Biochemist: The target is the bacterial thiamine biosynthesis protein ThiS: MKVKVLKLGEAAKEVEVSEGATVEHVIQSSGFNREHMTVTLNGHPTFDTSPVQDGDVLTMNPHIKGGQI

The starting antibody Fv is: VH: QVQLQQSGPELVRPGVSVKISCKGSGYTFTDYAMHWVKQSHAESLEWIGVIFPAFGSANYNQKFKDKATMTVDISSSTAYLELARLTSEDSAIYYCARMDDGILALDYWGQGTLVTVSS VL: DIVMTQTPKFLLVSAGDKVTITCKASQSVEEYLTWYQQKPGQSPKLLIYYADDRYAGVPDRFTGSGYGTDFTFTISTVQAEDLAVYFCQQIYGNPATFGGGTKVEIK

Predicted starting complex, target first:
Amino acid sequence: MKVKVLKLGEAAKEVEVSEGATVEHVIQSSGFNREHMTVTLNGHPTFDTSPVQDGDVLTMNPHIKGGQI
Amino acid sequence: QVQLQQSGPELVRPGVSVKISCKGSGYTFTDYAMHWVKQSHAESLEWIGVIFPAFGSANYNQKFKDKATMTVDISSSTAYLELARLTSEDSAIYYCARMDDGILALDYWGQGTLVTVSS
Amino acid sequence: DIVMTQTPKFLLVSAGDKVTITCKASQSVEEYLTWYQQKPGQSPKLLIYYADDRYAGVPDRFTGSGYGTDFTFTISTVQAEDLAVYFCQQIYGNPATFGGGTKVEIK
Repeated sequence: MKVKVLKLGEAAKEVEVSEGATVEHVIQSSGFNREHMTVTLNGHPTFDTSPVQDGDVLTMNPHIKGGQI
Repeated sequence: QVQLQQSGPELVRPGVSVKISCKGSGYTFTDYAMHWVKQSHAESLEWIGVIFPAFGSANYNQKFKDKATMTVDISSSTAYLELARLTSEDSAIYYCARMDDGILALDYWGQGTLVTVSS
Repeated sequence: DIVMTQTPKFLLVSAGDKVTITCKASQSVEEYLTWYQQKPGQSPKLLIYYADDRYAGVPDRFTGSGYGTDFTFTISTVQAEDLAVYFCQQIYGNPATFGGGTKVEIK
């Protein structure tokens, strides 16, 4: 099955994973670094253990915490 | 400077469709998800869904899946919301808004498009 | 759907008063609670994200707190320009949902 991956500043890519794969498997297959990232699945925050489905959109962006001035 | 410029107000008869545009400028259009929000009155906001311009993929609020169609044209940095088979219940202001995934919030909003469905 | 119950619906206050608005989720949304301000005739504007983080340029008098189901938004010393409707929003669950809004008026 194929999952679409977006990371700010990177070219969009499509990742092929086995049936029953999780967010963690998609991130690993993407080659993107997971550390300090906010991850969403179809526009909602998600867990690395969450299952994915064909055609899902996963986004990864640097986590922004603390007030901006 | 980030701006989301929406198309002008629509006055339509029941049963027709309308297509609202939202042009993004001042940022890389394909880097950010675009959300659509319905405001039927001052204290009623409803999330319609999200579209990811890089892929044209959308996730709809189930309530709107048979009413709304979200699309994008990357070449013009424009998102579209089409509303089908309009009734008076569809009269509202419709907003596009950009999601910043680092903060998981809608950081920039269009000015809104008023849709009025006359009987 | 996760229901966001926002109270009060309406506040009439004097300039300088403290305003407190609460938002209660029907199930946990963790920290994924956002506050927006909508002034008359304008689009919503982002004030607070991740329950308690102020967006860039938002004055210090606006604060948020909470986690899980119970969230609070405060204007420490309300000013005339704060006349608006305030909304909470969760995006933890699908669909994303908004609170019913709180209209703040200054007498």

Structural biologist: Every structure and change in binding discussed here comes from computational prediction, not from observation.

Biochemist: With each chain numbered sequentially, H: and L: marking the antibody and target residues unprefixed, what does L:Y32Q/L:Y50F do?

Structural biologist: L:Tyr32 in CDR-L1 rests on Pro45, while L:Tyr50 in CDR-L2 lies against His63 and hydrogen-bonds to Thr38. The pair is predicted to weaken binding. The Pro45 and His63 contacts survive, but phenylalanine has no hydroxyl for Thr38. That loss may matter, though either substitution could be responsible.

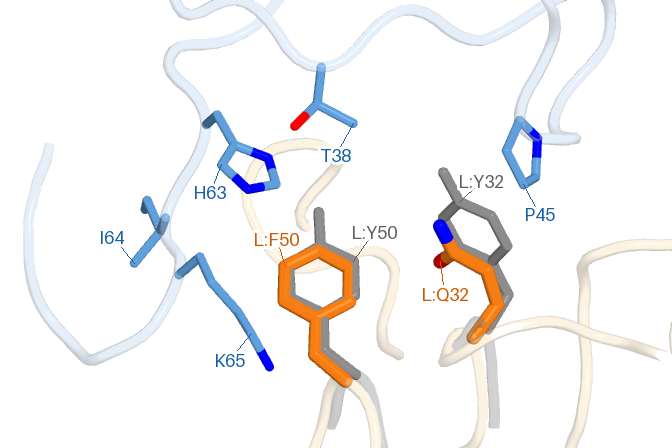
L:Y32Q/L:Y50F near Thr38, Pro45 and His63, with old side chains gray, new ones orange and target residues blue. In every panel, a dashed line is a polar contact in that particular model; the text counts only contacts that most of the models share.

Biochemist: What about L:Y92Q in CDR-L3?

Structural biologist: L:Tyr92 only grazes His44, Pro45 and Phe47. Predicted binding is unchanged, so the starting design remains the incumbent. Glutamine still brushes the first two, suggesting that the tyrosine contributes little.

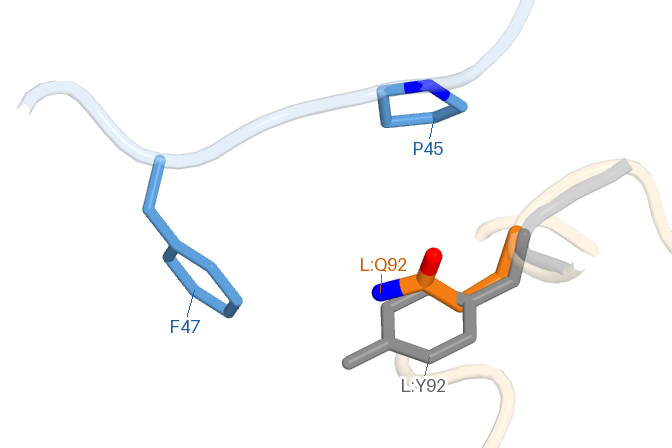
L:Y92Q beside Pro45 and Phe47.

Biochemist: And H:F52I in CDR-H2?

Structural biologist: H:Phe52 covers Leu6, Asn42, Val57 and Thr59. The variant ranks far lower and yields no reliable model of the complex. Isoleucine is hydrophobic too, but its smaller, branched side chain probably cannot cover this patch as a flat ring does.

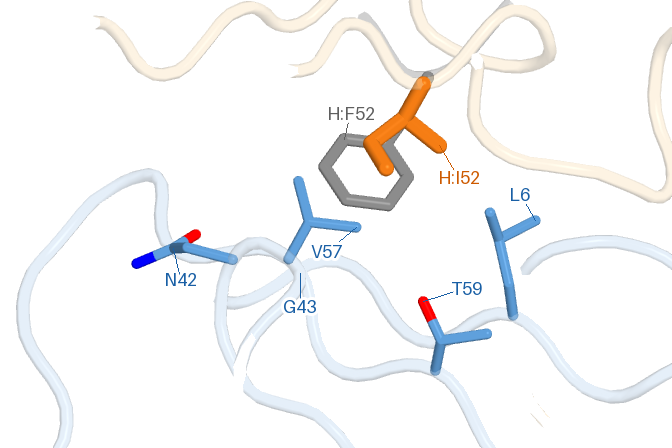
H:F52I among Leu6, Asn42, Val57 and Thr59.

Biochemist: How does H:G102L/L:Y49D fare?

Structural biologist: H:Gly102 in CDR-H3 makes a backbone hydrogen bond with Ile64, and the framework residue L:Tyr49 skims Ile64, Gly66 and Gln68. Predicted binding is improved, making this the incumbent. Leucine keeps the backbone bond and adds packing against Leu8, Asn61, Pro62 and Ile64, while the aspartate hardly reaches the target. Filling that largely nonpolar space is a plausible reason, but the two effects are not separated.

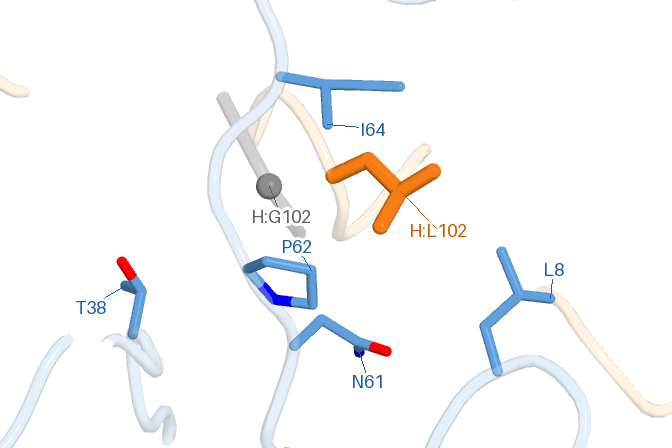
H:G102L with Leu8, Asn61, Pro62 and Ile64.

Biochemist: What happens with H:F55Y/L:Y92F on top of that?

Structural biologist: H:Phe55 in CDR-H2 sits against Lys4, Leu6 and Ala12, and L:Tyr92 is still at the edge of Phe47. This round ranks lower. H:Tyr55 adds hydrogen bonds to the backbone of Val5 and Lys13, and L:Phe92 settles onto Phe47, so the contacts do not explain the decline.

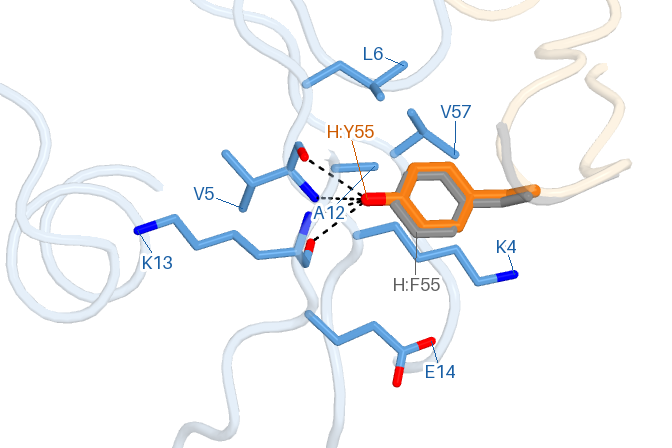
H:F55Y near Lys4, Val5, Leu6, Ala12 and Lys13.

Biochemist: And L:D49Y/L:G93Q?

Structural biologist: L:Asp49 is marginally in touch with His63 and Gly66, and the backbone of L:Gly93 in CDR-L3 hydrogen-bonds to His44. Predicted binding is reduced. The restored tyrosine bonds to the Gly67 backbone, but both position 93 and L:Asn94 lose their bonds to His44. Glycine may allow a loop shape that glutamine disfavors, although the reversion could also contribute.

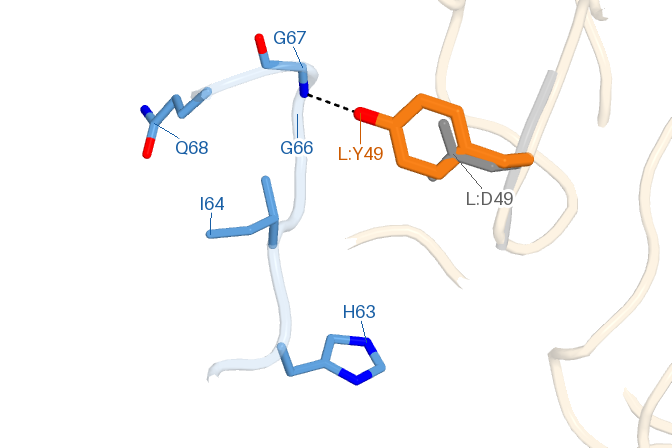
L:D49Y near His63, Gly66 and Gly67.

Biochemist: What comes of H:I103F/H:Y108F in CDR-H3?

Structural biologist: In the incumbent, H:Ile103 leans on Gly67 and H:Tyr108 hydrogen-bonds to Gln68. The pair is predicted to weaken binding sharply. Neither phenylalanine holds the target firmly, and H:Tyr32 and H:Leu102 both lose Leu8. The lost hydroxyl or a loop displaced by the ring at 103 could be the cause.

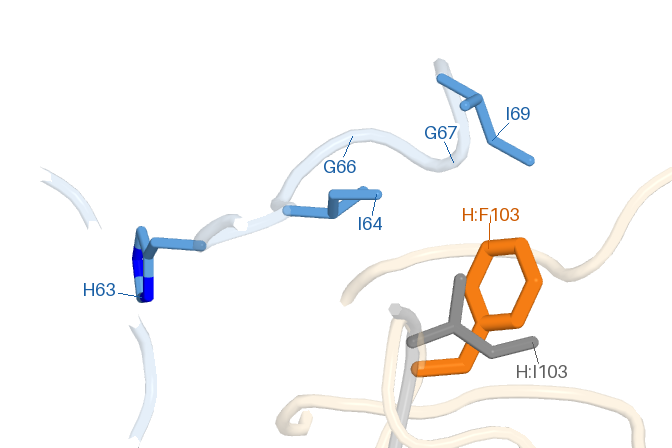
H:I103F near Ile64 and Gly67.

Biochemist: What does L:Y92F do alone?

Structural biologist: It removes the hydroxyl from the tyrosine that skirts His44, Pro45 and Phe47. The design ranks higher and becomes the incumbent. L:Phe92 packs against Phe47, perhaps because a ring without a polar tip sits more easily there, whereas glutamine offered no ring. This also points to H:F55Y as the liability in their earlier pairing.

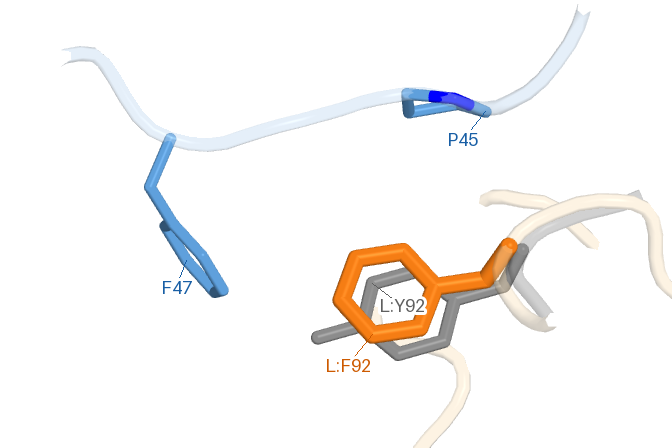
L:Y92F beside Pro45 and Phe47.

Biochemist: How about H:S57W/H:N59Q in CDR-H2?

Structural biologist: H:Ser57 hydrogen-bonds to Lys4, and H:Asn59 to His44 and the Asn42 backbone. Predicted binding is greatly reduced, with no dependable placement of the antibody. Both replacements are larger, so they may crowd a site suited to short polar groups.

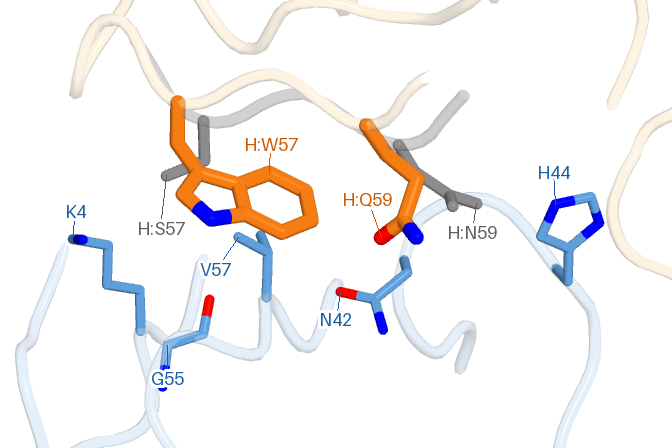
H:S57W/H:N59Q near Lys4, Asn42 and His44.

Biochemist: And H:F55Y/L:Y32F?

Structural biologist: H:Phe55 contacts Lys4, Leu6 and Ala12, while L:Tyr32 now contacts both Thr38 and Pro45. The result ranks far lower. H:Tyr55 makes its two backbone bonds again, and L:Phe32 keeps Pro45 but loses Thr38. Both substitutions may hurt. New hydrogen bonds need not repay the cost of stripping water from a hydroxyl.

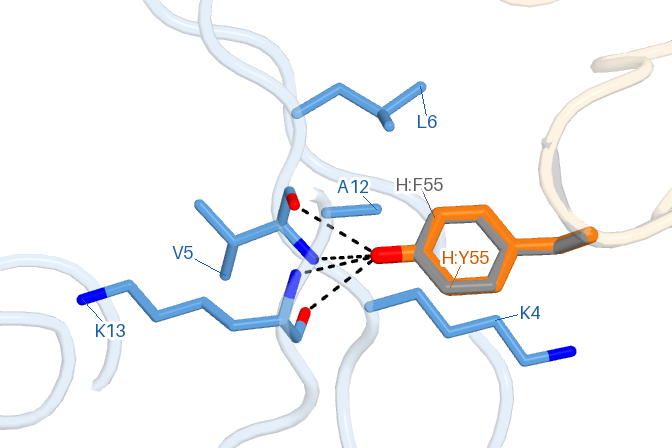
H:F55Y with Lys4, Val5, Leu6, Ala12 and Lys13.

Biochemist: What does H:D101E do in CDR-H3?

Structural biologist: H:Asp101 currently lies against Asn61. The substitution is predicted to strengthen binding and is carried forward. Glutamate contacts Leu8 instead, so its extra methylene may provide useful reach and nonpolar surface while keeping the charge.

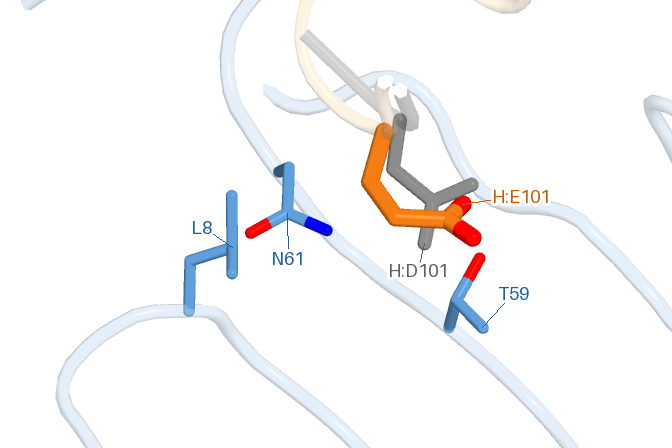
H:D101E near Leu8, Thr59 and Asn61.

Biochemist: And L:D53G in CDR-L2?

Structural biologist: L:Asp53 forms a salt bridge with Lys65 and a hydrogen bond with His63. Predicted binding is essentially unchanged, and the incumbent stays. Both interactions disappear, but L:Asp49 bonds to the Gly66 backbone, and H:Ile103 and L:Tyr50 gain contact with Ile64, which may compensate.

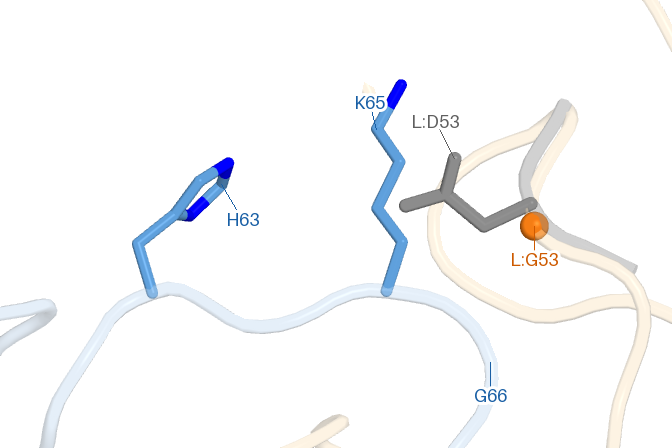
L:D53G beside His63, Lys65 and Gly66.

Biochemist: What about H:L102F?

Structural biologist: H:Leu102 nestles among Leu8, Asn61, Pro62, Ile64 and Ile69. The variant ranks lower. Phenylalanine retains the backbone bond with Ile64 but loses Asn61 and Ile69, suggesting that a rigid ring fits this space less well than leucine.

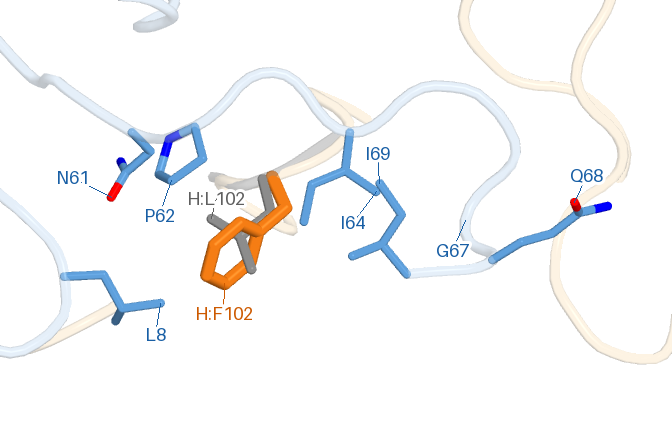
H:L102F among Leu8, Asn61, Pro62, Ile64 and Ile69.

Biochemist: How does H:S57L/H:E101S turn out?

Structural biologist: H:Ser57 supplies the hydrogen bond to Lys4, and H:Glu101 touches Leu8. The pair is predicted to weaken binding severely, and no trustworthy complex emerges. Leucine cannot make serine's side-chain bond, and serine lacks glutamate's reach and charge. Either might account for it.

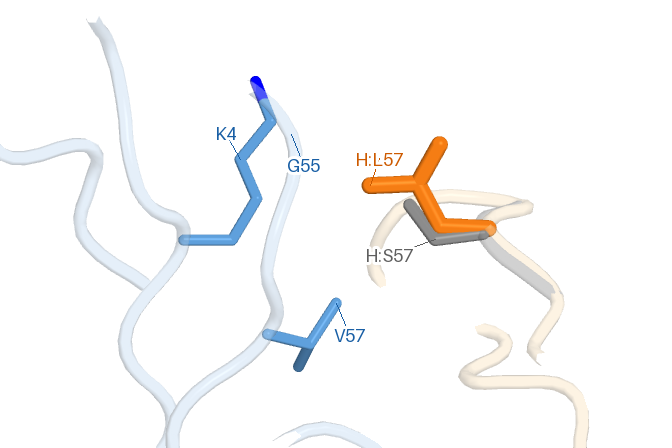
H:S57L near Lys4, Gly55 and Val57.

Biochemist: And H:F55Y/H:L102G?

Structural biologist: H:Phe55 is on its Lys4, Leu6 and Ala12 patch, and H:Leu102 bridges Leu8 and the stretch around Ile64. Predicted binding is much reduced. Tyrosine again bonds to Val5 and Lys13, while glycine keeps only the backbone link to Ile64. Emptying that space probably adds to the tyrosine's cost, despite new H:Glu101 contacts with Thr59 and Asn61.

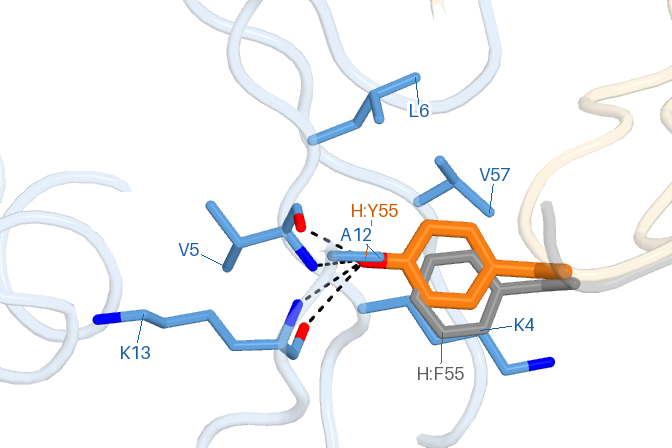
H:F55Y near Lys4, Leu6, Ala12 and Val57.

Biochemist: What of L:A56S in CDR-L2?

Structural biologist: L:Ala56 only just reaches Gly66. The design ranks about level with the incumbent and is not kept. Serine finds no stable partner on the target, as might be expected at the rim.

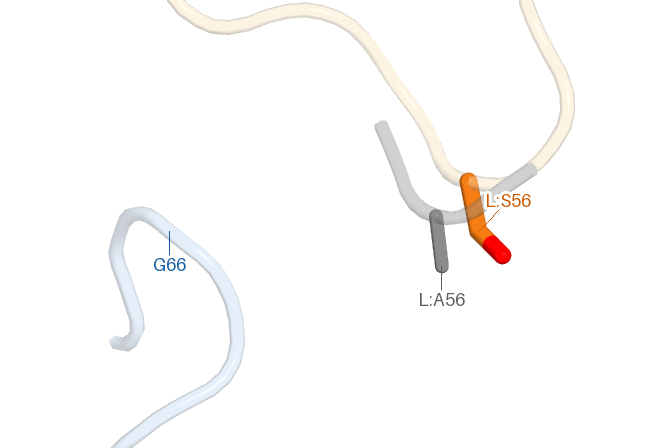
L:A56S beside Gly66.

Biochemist: And H:I103R?

Structural biologist: H:Ile103 rests on Gly67. Predicted binding hardly moves, so the incumbent stands. Arginine merely brushes Ile64, Gly66 and Gly67, while L:Asp53 loses its Lys65 salt bridge and gains a bond to the Gly66 backbone, perhaps an even trade.

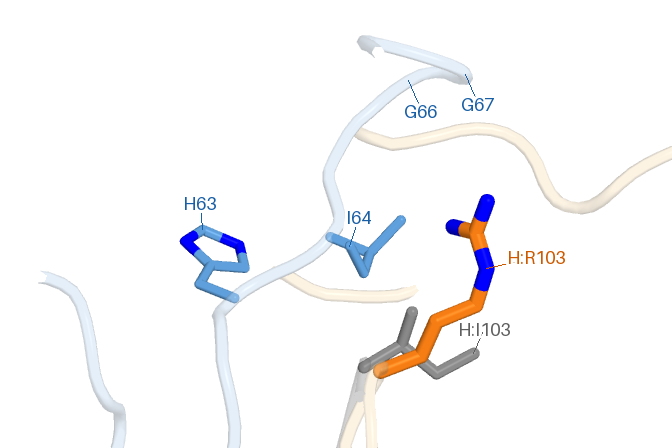
H:I103R near Ile64, Gly66 and Gly67.

Biochemist: What happens with H:I103R/L:D53G together?

Structural biologist: H:Ile103 starts on Gly67, and L:Asp53 engages His63 and Lys65. The combination ranks higher and becomes the incumbent. Arginine now lies along Ile64 and Gly66 and hydrogen-bonds to the backbone of Gly66 and Gln68, while L:Glu31 picks up His63. Since neither substitution helps alone, removing the aspartate may free the arginine or the target's tail to adopt this arrangement.

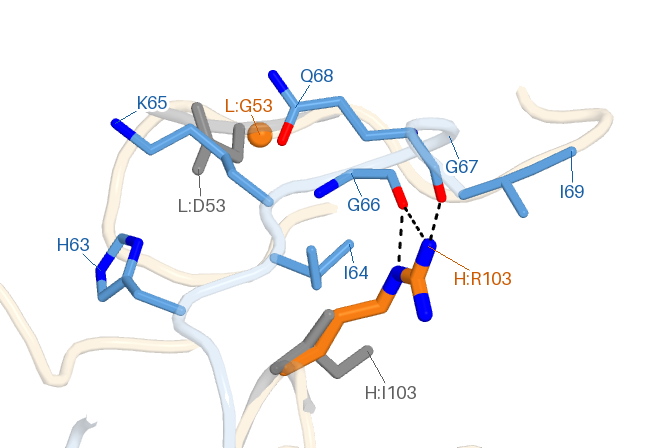
H:I103R/L:D53G along the target segment from His63 to Ile69.

Biochemist: Which design is best overall?

Structural biologist: That one, carrying H:D101E/H:G102L/H:I103R/L:Y49D/L:D53G/L:Y92F. It ranks far higher than the start, and its interface is predicted with confidence.

Its sequence is: VH: QVQLQQSGPELVRPGVSVKISCKGSGYTFTDYAMHWVKQSHAESLEWIGVIFPAFGSANYNQKFKDKATMTVDISSSTAYLELARLTSEDSAIYYCARMDELRLALDYWGQGTLVTVSS VL: DIVMTQTPKFLLVSAGDKVTITCKASQSVEEYLTWYQQKPGQSPKLLIDYADGRYAGVPDRFTGSGYGTDFTFTISTVQAEDLAVYFCQQIFGNPATFGGGTKVEIK

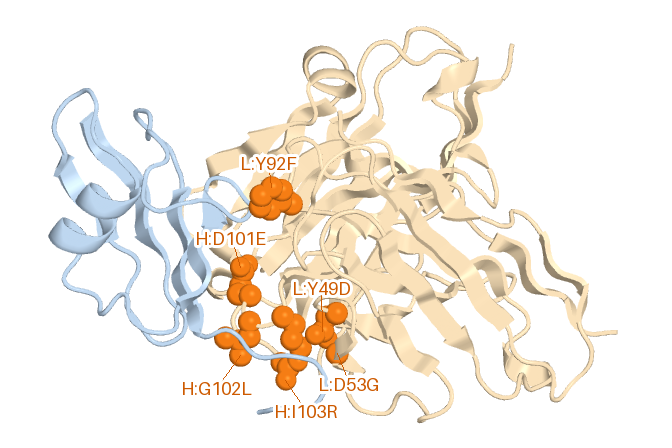
The final complex, with the target pale blue, the antibody pale orange and side chains that differ from the start as orange spheres.

Biochemist: So what does this target want from a binder?

Structural biologist: On the strand face around Leu6 and Val57, the predictions favor phenylalanines at H:52 and H:55, flanked by short polar residues, H:Ser57 for Lys4 and H:Asn59 for Asn42. Between Leu8 and Ile64, they favor leucine at H:102. Glutamate is preferred to aspartate at H:101, although its Leu8 contact does not persist in the final model.

The loop from His44 to Phe47 suits the hydrogen bonds of L:Ile91, L:Gly93 and L:Asn94, with phenylalanine at L:92 and tyrosine at L:32. The target's tail suits L:Tyr50, L:Asp52 paired with Lys65, and arginine at H:103 bonding to its backbone, provided L:53 is also changed to glycine.

The predictions argue against isoleucine at H:52, a hydroxyl on the H:55 ring and phenylalanine at H:102. Bulk at H:57, glycine at H:102 and disturbing the His44 bonds also look risky, though that evidence comes from paired substitutions.